# Shaping a minibinder against a streptococcal replication initiator protein

The target was a Streptococcus protein containing a replication initiator A N-terminal domain, and the sequence used may be just one domain of it. The binding site combined a helix near its C-terminus with nearby loops and another helical stretch.

Target sequence: MRQIQFISASHYQTSDRFYALPKVLFENPIYEDMRLDAKVAYVMLKDRLDLSFKNNWIDEDGNIYLVYSNSNLMKILNCSKSTLLRIKKQLTEYGLIHEVQQSTSKSGNLANRIYLGLLQDDTVARMVDKSSDFKSDTRGVSDLYGAGVHTKDQLKAIIAELS

Starting binder, a helical design of 74 residues: SAAVEAQRNQYMMMVRTLYVPTAADIGPDDKRKLREARRIKKKGLRKLRQAKTMKENRAAMKEFAEDLLNLLNQ

Computed backbone of the complex, before any changes:
Amino acid sequence: MRQIQFISASHYQTSDRFYALPKVLFENPIYEDMRLDAKVAYVMLKDRLDLSFKNNWIDEDGNIYLVYSNSNLMKILNCSKSTLLRIKKQLTEYGLIHEVQQSTSKSGNLANRIYLGLLQDDTVARMVDKSSDFKSDTRGVSDLYGAGVHTKDQLKAIIAELS
Amino acid sequence: SAAVEAQRNQYMMMVRTLYVPTAADIGPDDKRKLREARRIKKKGLRKLRQAKTMKENRAAMKEFAEDLLNLLNQ
Repeated sequence: MRQIQFISASHYQTSDRFYALPKVLFENPIYEDMRLDAKVAYVMLKDRLDLSFKNNWIDEDGNIYLVYSNSNLMKILNCSKSTLLRIKKQLTEYGLIHEVQQSTSKSGNLANRIYLGLLQDDTVARMVDKSSDFKSDTRGVSDLYGAGVHTKDQLKAIIAELS
Repeated sequence: SAAVEAQRNQYMMMVRTLYVPTAADIGPDDKRKLREARRIKKKGLRKLRQAKTMKENRAAMKEFAEDLLNLLNQ
């Protein structure tokens, strides 16, 4: 094993390329239990959206998507297939990817469309708090969820609805 | 089934967005209650991931809400 070369002041100031890692993945309780590899994978996939724009991979609703096979994703993420599937399961659970199978009748494997979901921040919690005064046609458990100022009242409503 | 999965995902999002109690809810120095609220949240998410029926989803969500409300009332 080679001796460690420390980062000197001259090395520190050199230009490096980076993936942008949003702090919300670590600061928002929504993502607290999300795996570290899934957080990194989301960022690496998001970085690839520039290529999707270049390829005009935008659906009829204006949503941008990625097109990659599992083998290409394994190369992009530098991981095994089992790790990729675990990452995909995590990202799906957290609403951060959605895969749409592209139909093929006879011509071989088409890569799925992979849509990325927006990250949620504290703004969602504050918006839900304001909507507690808002009339809505939907009255299920989903209307009562939310964090913040009215947590006890929301919990009581959930319990009553599920009783 | 698709309906069971949709309900589970909805309940899991609700558990994630129901934040751990703030100082206004449980007092400024109650680190124990904050740790316990986090534990209740993790347990609720685990039970929802394991649920296989609509009835199991509802039971897990109700237990989570009851446990958290009880904590906030201490």

All structures and binding outcomes here were computed predictions, and none was measured. Each step mutated the best binder so far, called the parent.

## Along the binder's helices

Step 1 changed M to A at position 12 and A to Y at position 65. M12, in the first helix, had rested on target E93, and A65, in the third, on target I158 and I159. Predicted affinity fell. A12 made no lasting contact, and although Y65 also reached target L162, the binder shifted and its M14 and M61 left target I158. The bulky ring may have pushed the helices apart, but either mutation could have been responsible.

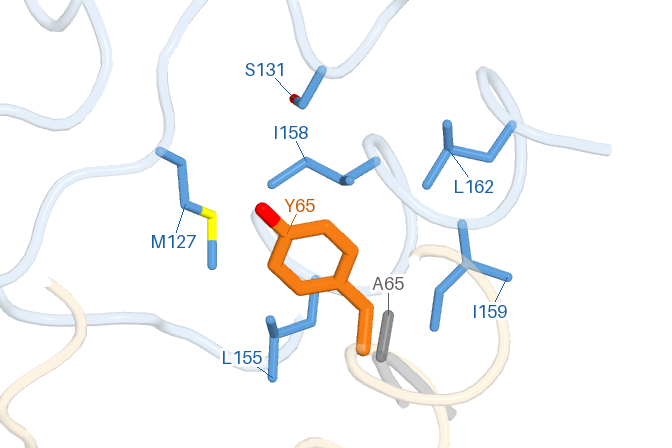
A to Y at position 65 near target I158, I159 and L162, with the old side chain gray, the new one orange and target residues blue. In every panel, a dashed line is a polar contact in that particular model; the text goes by what most predictions agree on, which may be fewer bonds.

Step 2 paired R to A at position 16 with R to E at position 58. R16 had touched target I30 and Y94 and formed a salt bridge with E93, while R58 lay against target L162. Predicted affinity was about the same, and the parent stayed. The binder shifted, A16 met target P29, and E58 still touched L162. The new placement may have offset the lost contacts.

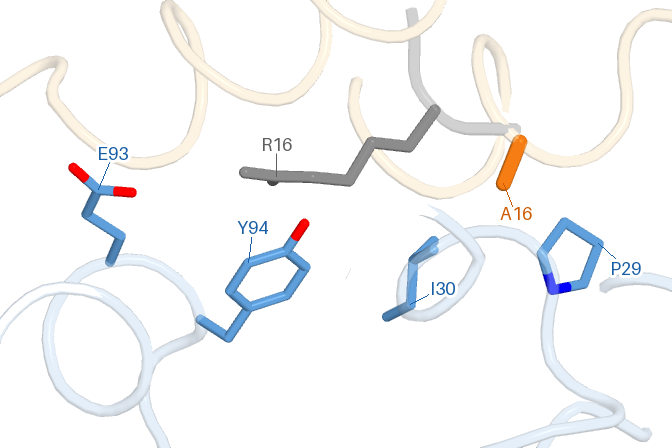
R to A at position 16, with target P29, I30, E93 and Y94.

Step 3 made Y to F at position 11 and K to R at position 42, where the old residues had only grazed target L162 and E32, respectively. The modelled interaction hardly changed, so neither was kept. F11 still grazed L162 and R42 had no stable partner, suggesting that both positions were peripheral.

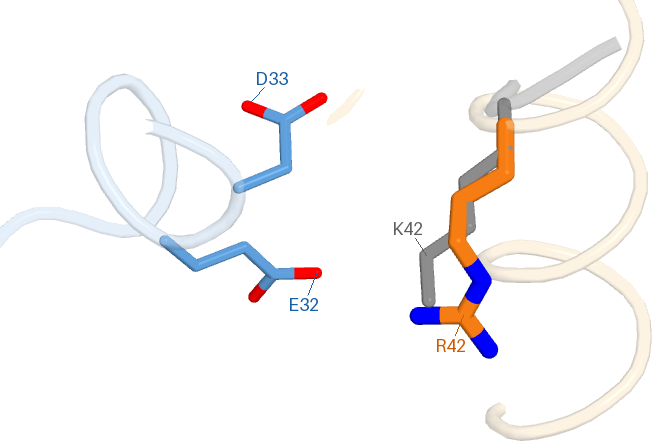
K to R at position 42, beside target E32 and D33.

Step 4 changed R to L at position 58, which had touched target L162, and A to E at position 65, which had faced target I158 and I159. Predicted affinity fell sharply. The binder could not be placed reliably, leaving its contacts unknown. Burying a charge against isoleucines is a plausible cause, although that mutation was not tested alone.

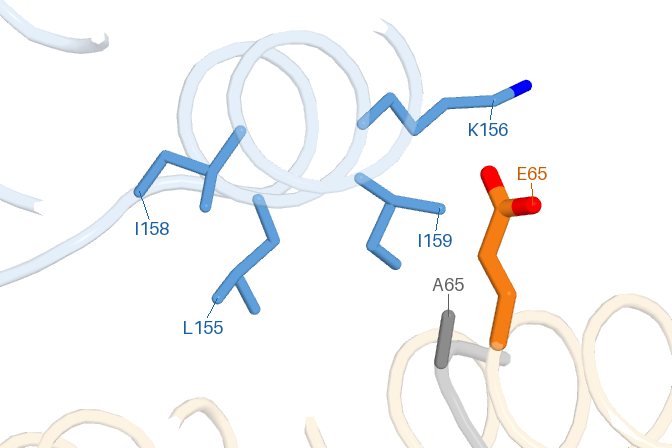
A to E at position 65, with target L155, I158 and I159.

## The first helix and the target's loops

Step 5 changed Q to R at position 10, which had no persistent contact with the target. Predicted affinity stayed level, and the parent was retained. Arginine found no partner either, probably explaining the indifference.

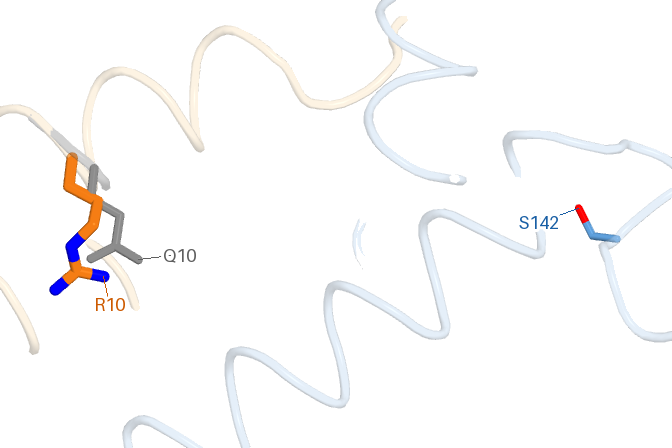
Q to R at position 10, with target S142.

Step 6 combined Y to K at position 19 with K to I at position 41, in the second helix. Y19 had lacked a stable partner, and K41 had brushed target P29. Predicted affinity rose, making this the parent. K19 formed a salt bridge with target E32, leaned on P29 and hydrogen-bonded to its backbone. The binder also shifted, bringing its M13 onto target I30 and its R58 to the backbone of target E161. The charge pairing or the new seating may have helped, but neither mutation can take sole credit.

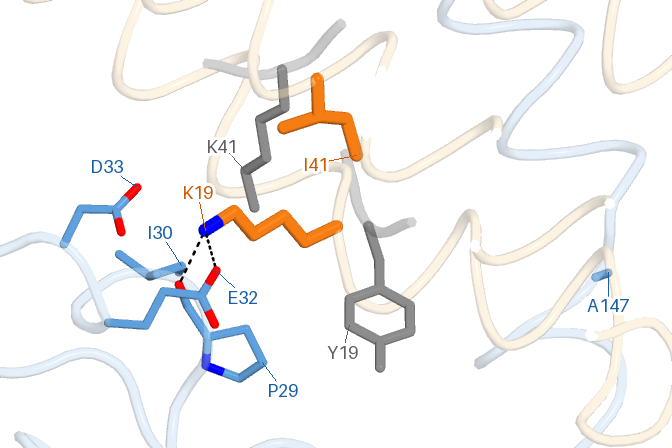
Y to K at position 19 and K to I at position 41, near target P29, E32 and D33.

Step 7 made P to S at position 21 and I to K at position 41. P21 had skimmed target T151, while I41 had no regular contact. The modelled interaction got stronger, and both mutations were carried forward. The restored K41 formed salt bridges with target E32 and D33, and binder L18 settled on target L155, though S21 still only skimmed T151. Lysine suits that acidic loop, and removing proline may have relaxed the helix, so either could have contributed.

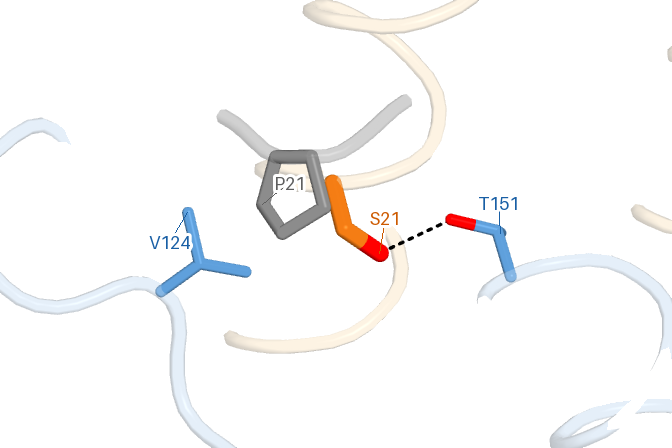
P to S at position 21, with target V124 and T151.

Step 8 changed N to T at position 9, which had made only glancing contact with target T92 and E93. Predicted affinity increased, and this design became the parent. T9 hydrogen-bonded to the backbone of target T92, probably securing this end of the helix.

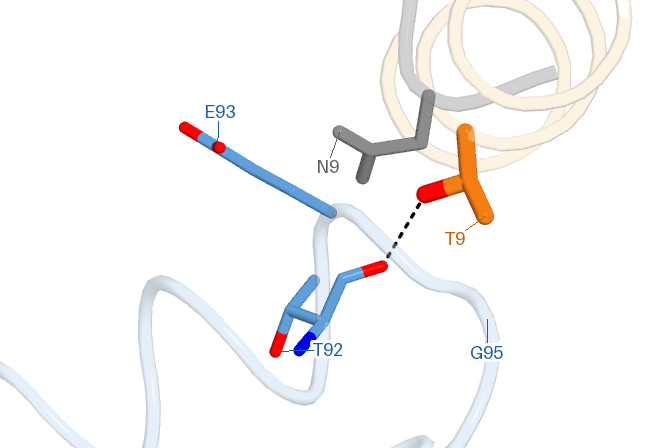
N to T at position 9, near target T92, E93 and G95.

Step 9 made T to N at position 9 and S to K at position 21. T9 had held the backbone of target T92, and in this parent S21 rested on target T151. Predicted affinity was lower. K21 hydrogen-bonded to target Q154 and the backbones of G146 and V149, but N9 lost the bond to T92. Given step 8, losing threonine could explain the decline, which the new bonds did not make up for.

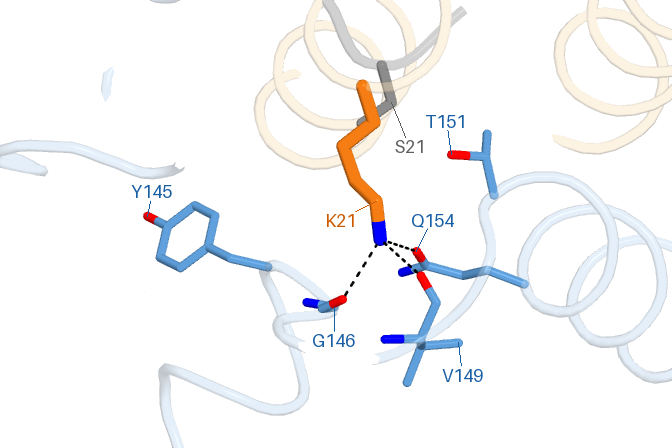
S to K at position 21, with target G146, V149, T151 and Q154.

Step 10 changed R to L at position 16 and K to H at position 41. R16 had lain against target I30 and Y94, hydrogen-bonding to the latter, and K41 had paired with target E32 and D33. The modelled interaction got much weaker. The binder docked differently, with L16 on target L155 and H41 just reaching target E93. Together the old polar contacts had probably helped orient it.

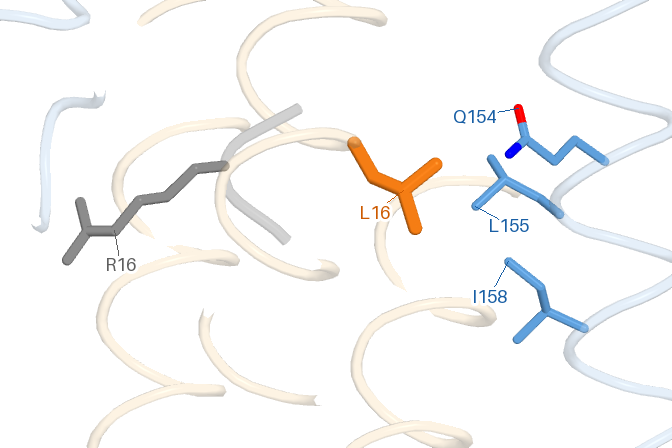
R to L at position 16, with the parent overlaid on the new model, near target Q154, L155 and I158.

## Against the target's C-terminal helix

Step 11 changed L to A at position 68, which had sat against target L155. Predicted affinity decreased steeply. A68 still touched L155, but binder L18 lost that contact, and binder T9 and V20 let go of target T92 and P29. Leucine's bulk likely supported the packing well beyond its own position.

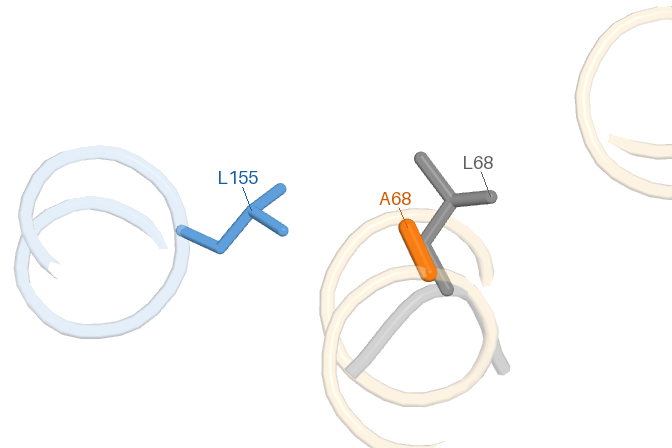
L to A at position 68, beside target L155.

Step 12 introduced T to Y at position 17 and L to F at position 18. T17 had grazed target I30 and Q120, and L18 had nestled against target L155 and I158. Predicted affinity was little changed, and the parent stayed. Y17 met target Y145 and hydrogen-bonded to Q154, which F18 also reached, while binder A65 left target I158. The gains and the loss may have cancelled.

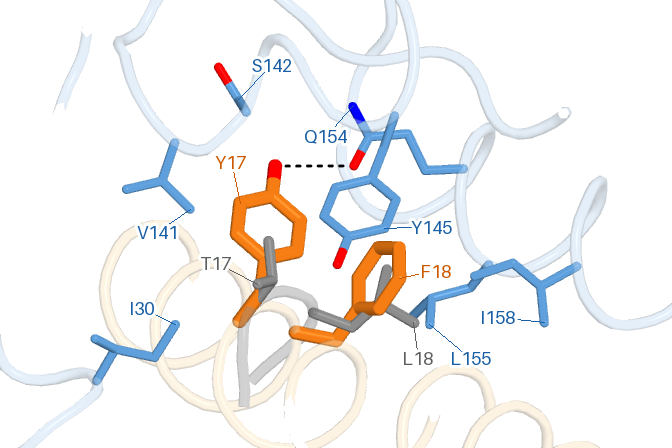
T to Y at position 17 and L to F at position 18, with target Y145, Q154, L155 and I158.

Step 13 paired L to F at position 18 with R to K at position 58. L18 had touched target L155 and I158, while R58 touched target L162 and bonded to the backbone of E161. Predicted affinity was far lower. F18 kept only L155 and K58 only L162, and the binder shifted, detaching its T9 and M13. Both positions had tolerated change in other combinations, so the cost may have depended on context.

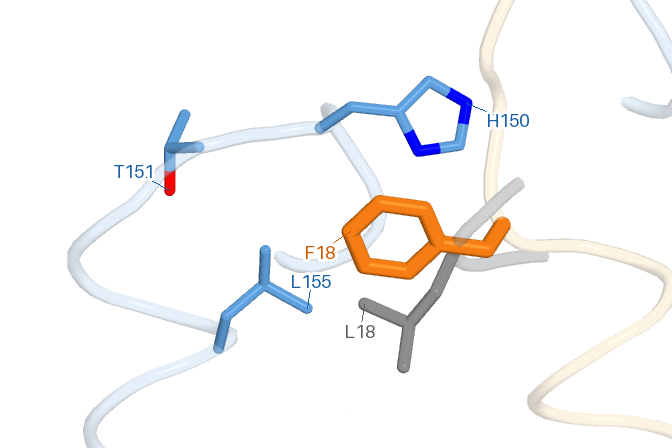
L to F at position 18, with the parent overlaid on the new model, near target H150, T151 and L155.

## Around the target's I30, E93 and Y94

Step 14 made M to K at position 12 and T to F at position 22. M12 had leaned on target E93, and T22 had brushed target T151. Predicted affinity fell a long way. Neither new residue held a contact, and the binder moved, loosening its T9, D25 and R49. Lysine did not pair with the nearby glutamate. As in step 1, losing methionine's packing may have mattered, though neither step isolated it.

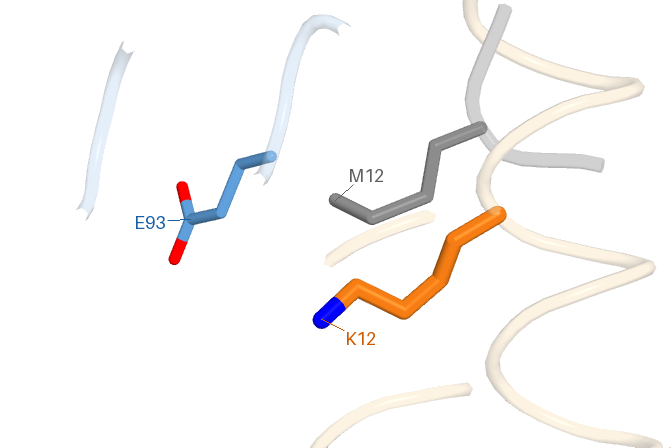
M to K at position 12, beside target E93.

Step 15 changed R to M at position 16 alone, where arginine had engaged target I30 and Y94. The modelled interaction became far weaker. Methionine touched both but lost the hydrogen bond to Y94, and binder T9 and M13 lost contacts too. Arginine's polar tip seemed important in this parent, whereas the starting design had accommodated alanine in step 2, perhaps by repositioning.

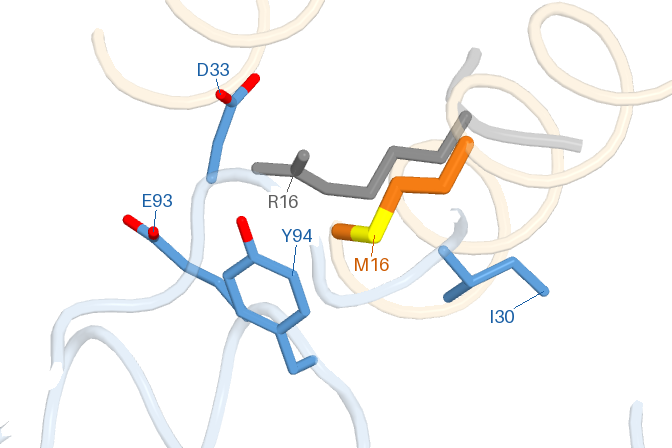
R to M at position 16, with target I30, E93 and Y94.

Step 16 changed K to Y at position 19, which had formed a salt bridge with target E32. Predicted affinity held roughly steady, and the parent kept its lysine. Y19 only brushed E32, but binder R38 paired with target D33 and binder V20 reached target I30. These may have compensated, so K19 appeared dispensable here despite step 6.

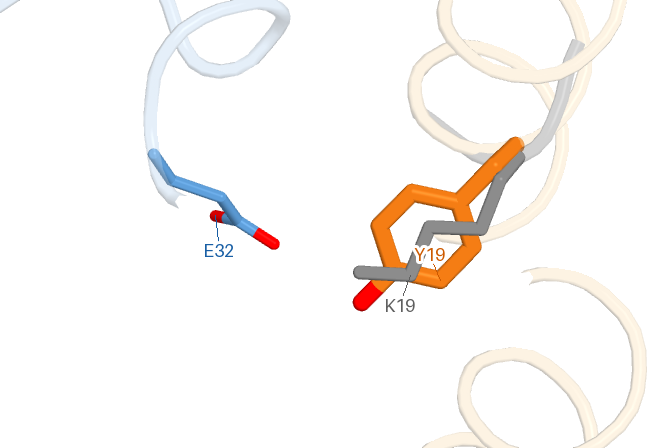
K to Y at position 19, beside target E32.

Step 17 combined M to A at position 13 with L to Y at position 69. M13 had covered target I30 and Y94, and L69 had sat among target K152, L155, K156 and I159. Predicted affinity decreased greatly. A13 lost its partners, Y69 lost K156, and the binder shifted. A gap at one position or crowding at the other could have been the cause.

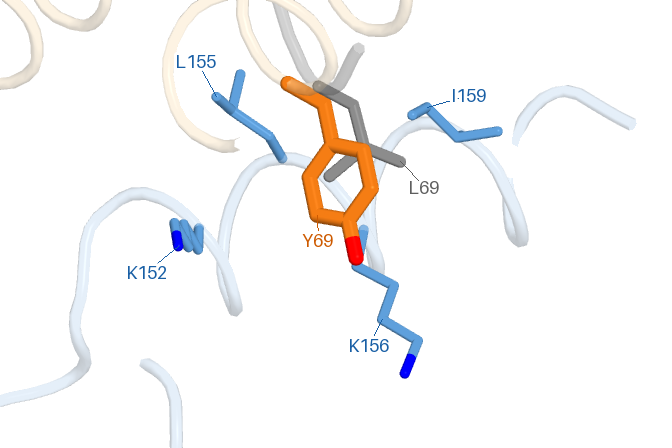
L to Y at position 69, among target K152, L155, K156 and I159.

## The whole interface

The best design came from step 8, with a confidently modelled interface and far higher predicted affinity than the start. It carried N to T at position 9, Y to K at position 19 and P to S at position 21.

Final sequence: SAAVEAQRTQYMMMVRTLKVSTAADIGPDDKRKLREARRIKKKGLRKLRQAKTMKENRAAMKEFAEDLLNLLNQ

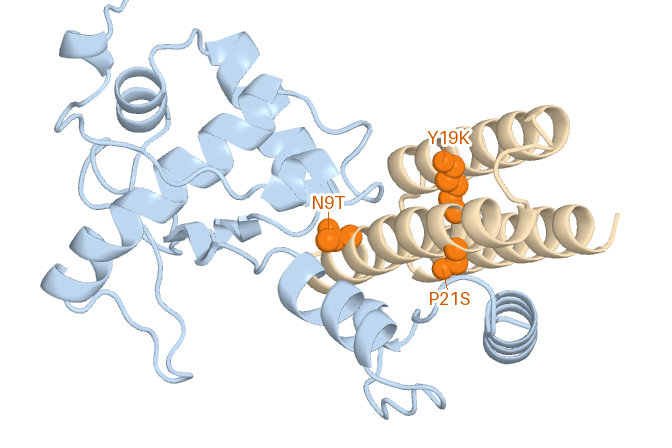
The final complex, with the target pale blue, the binder pale orange and side chains that differ from the start as orange spheres.

The predictions favored a closely fitted hydrophobic face against target L155, I158, I159 and L162, supplied by binder M14, L18, M61, A65, L68 and L69. The clearest case was leucine over alanine at position 68, while paired mutations suggested keeping position 65 small and uncharged.

Across the site, they favored threonine at position 9 for the backbone of target T92, and arginine at 16 for packing and hydrogen bonding at target Y94. Less directly, they supported methionines at 12 and 13 and a lysine at 41 facing target E32 and D33. The changes to avoid were shrinking the hydrophobic anchors, removing the polar tip at 16, and probably adding bulk or charge where the third helix already fitted closely.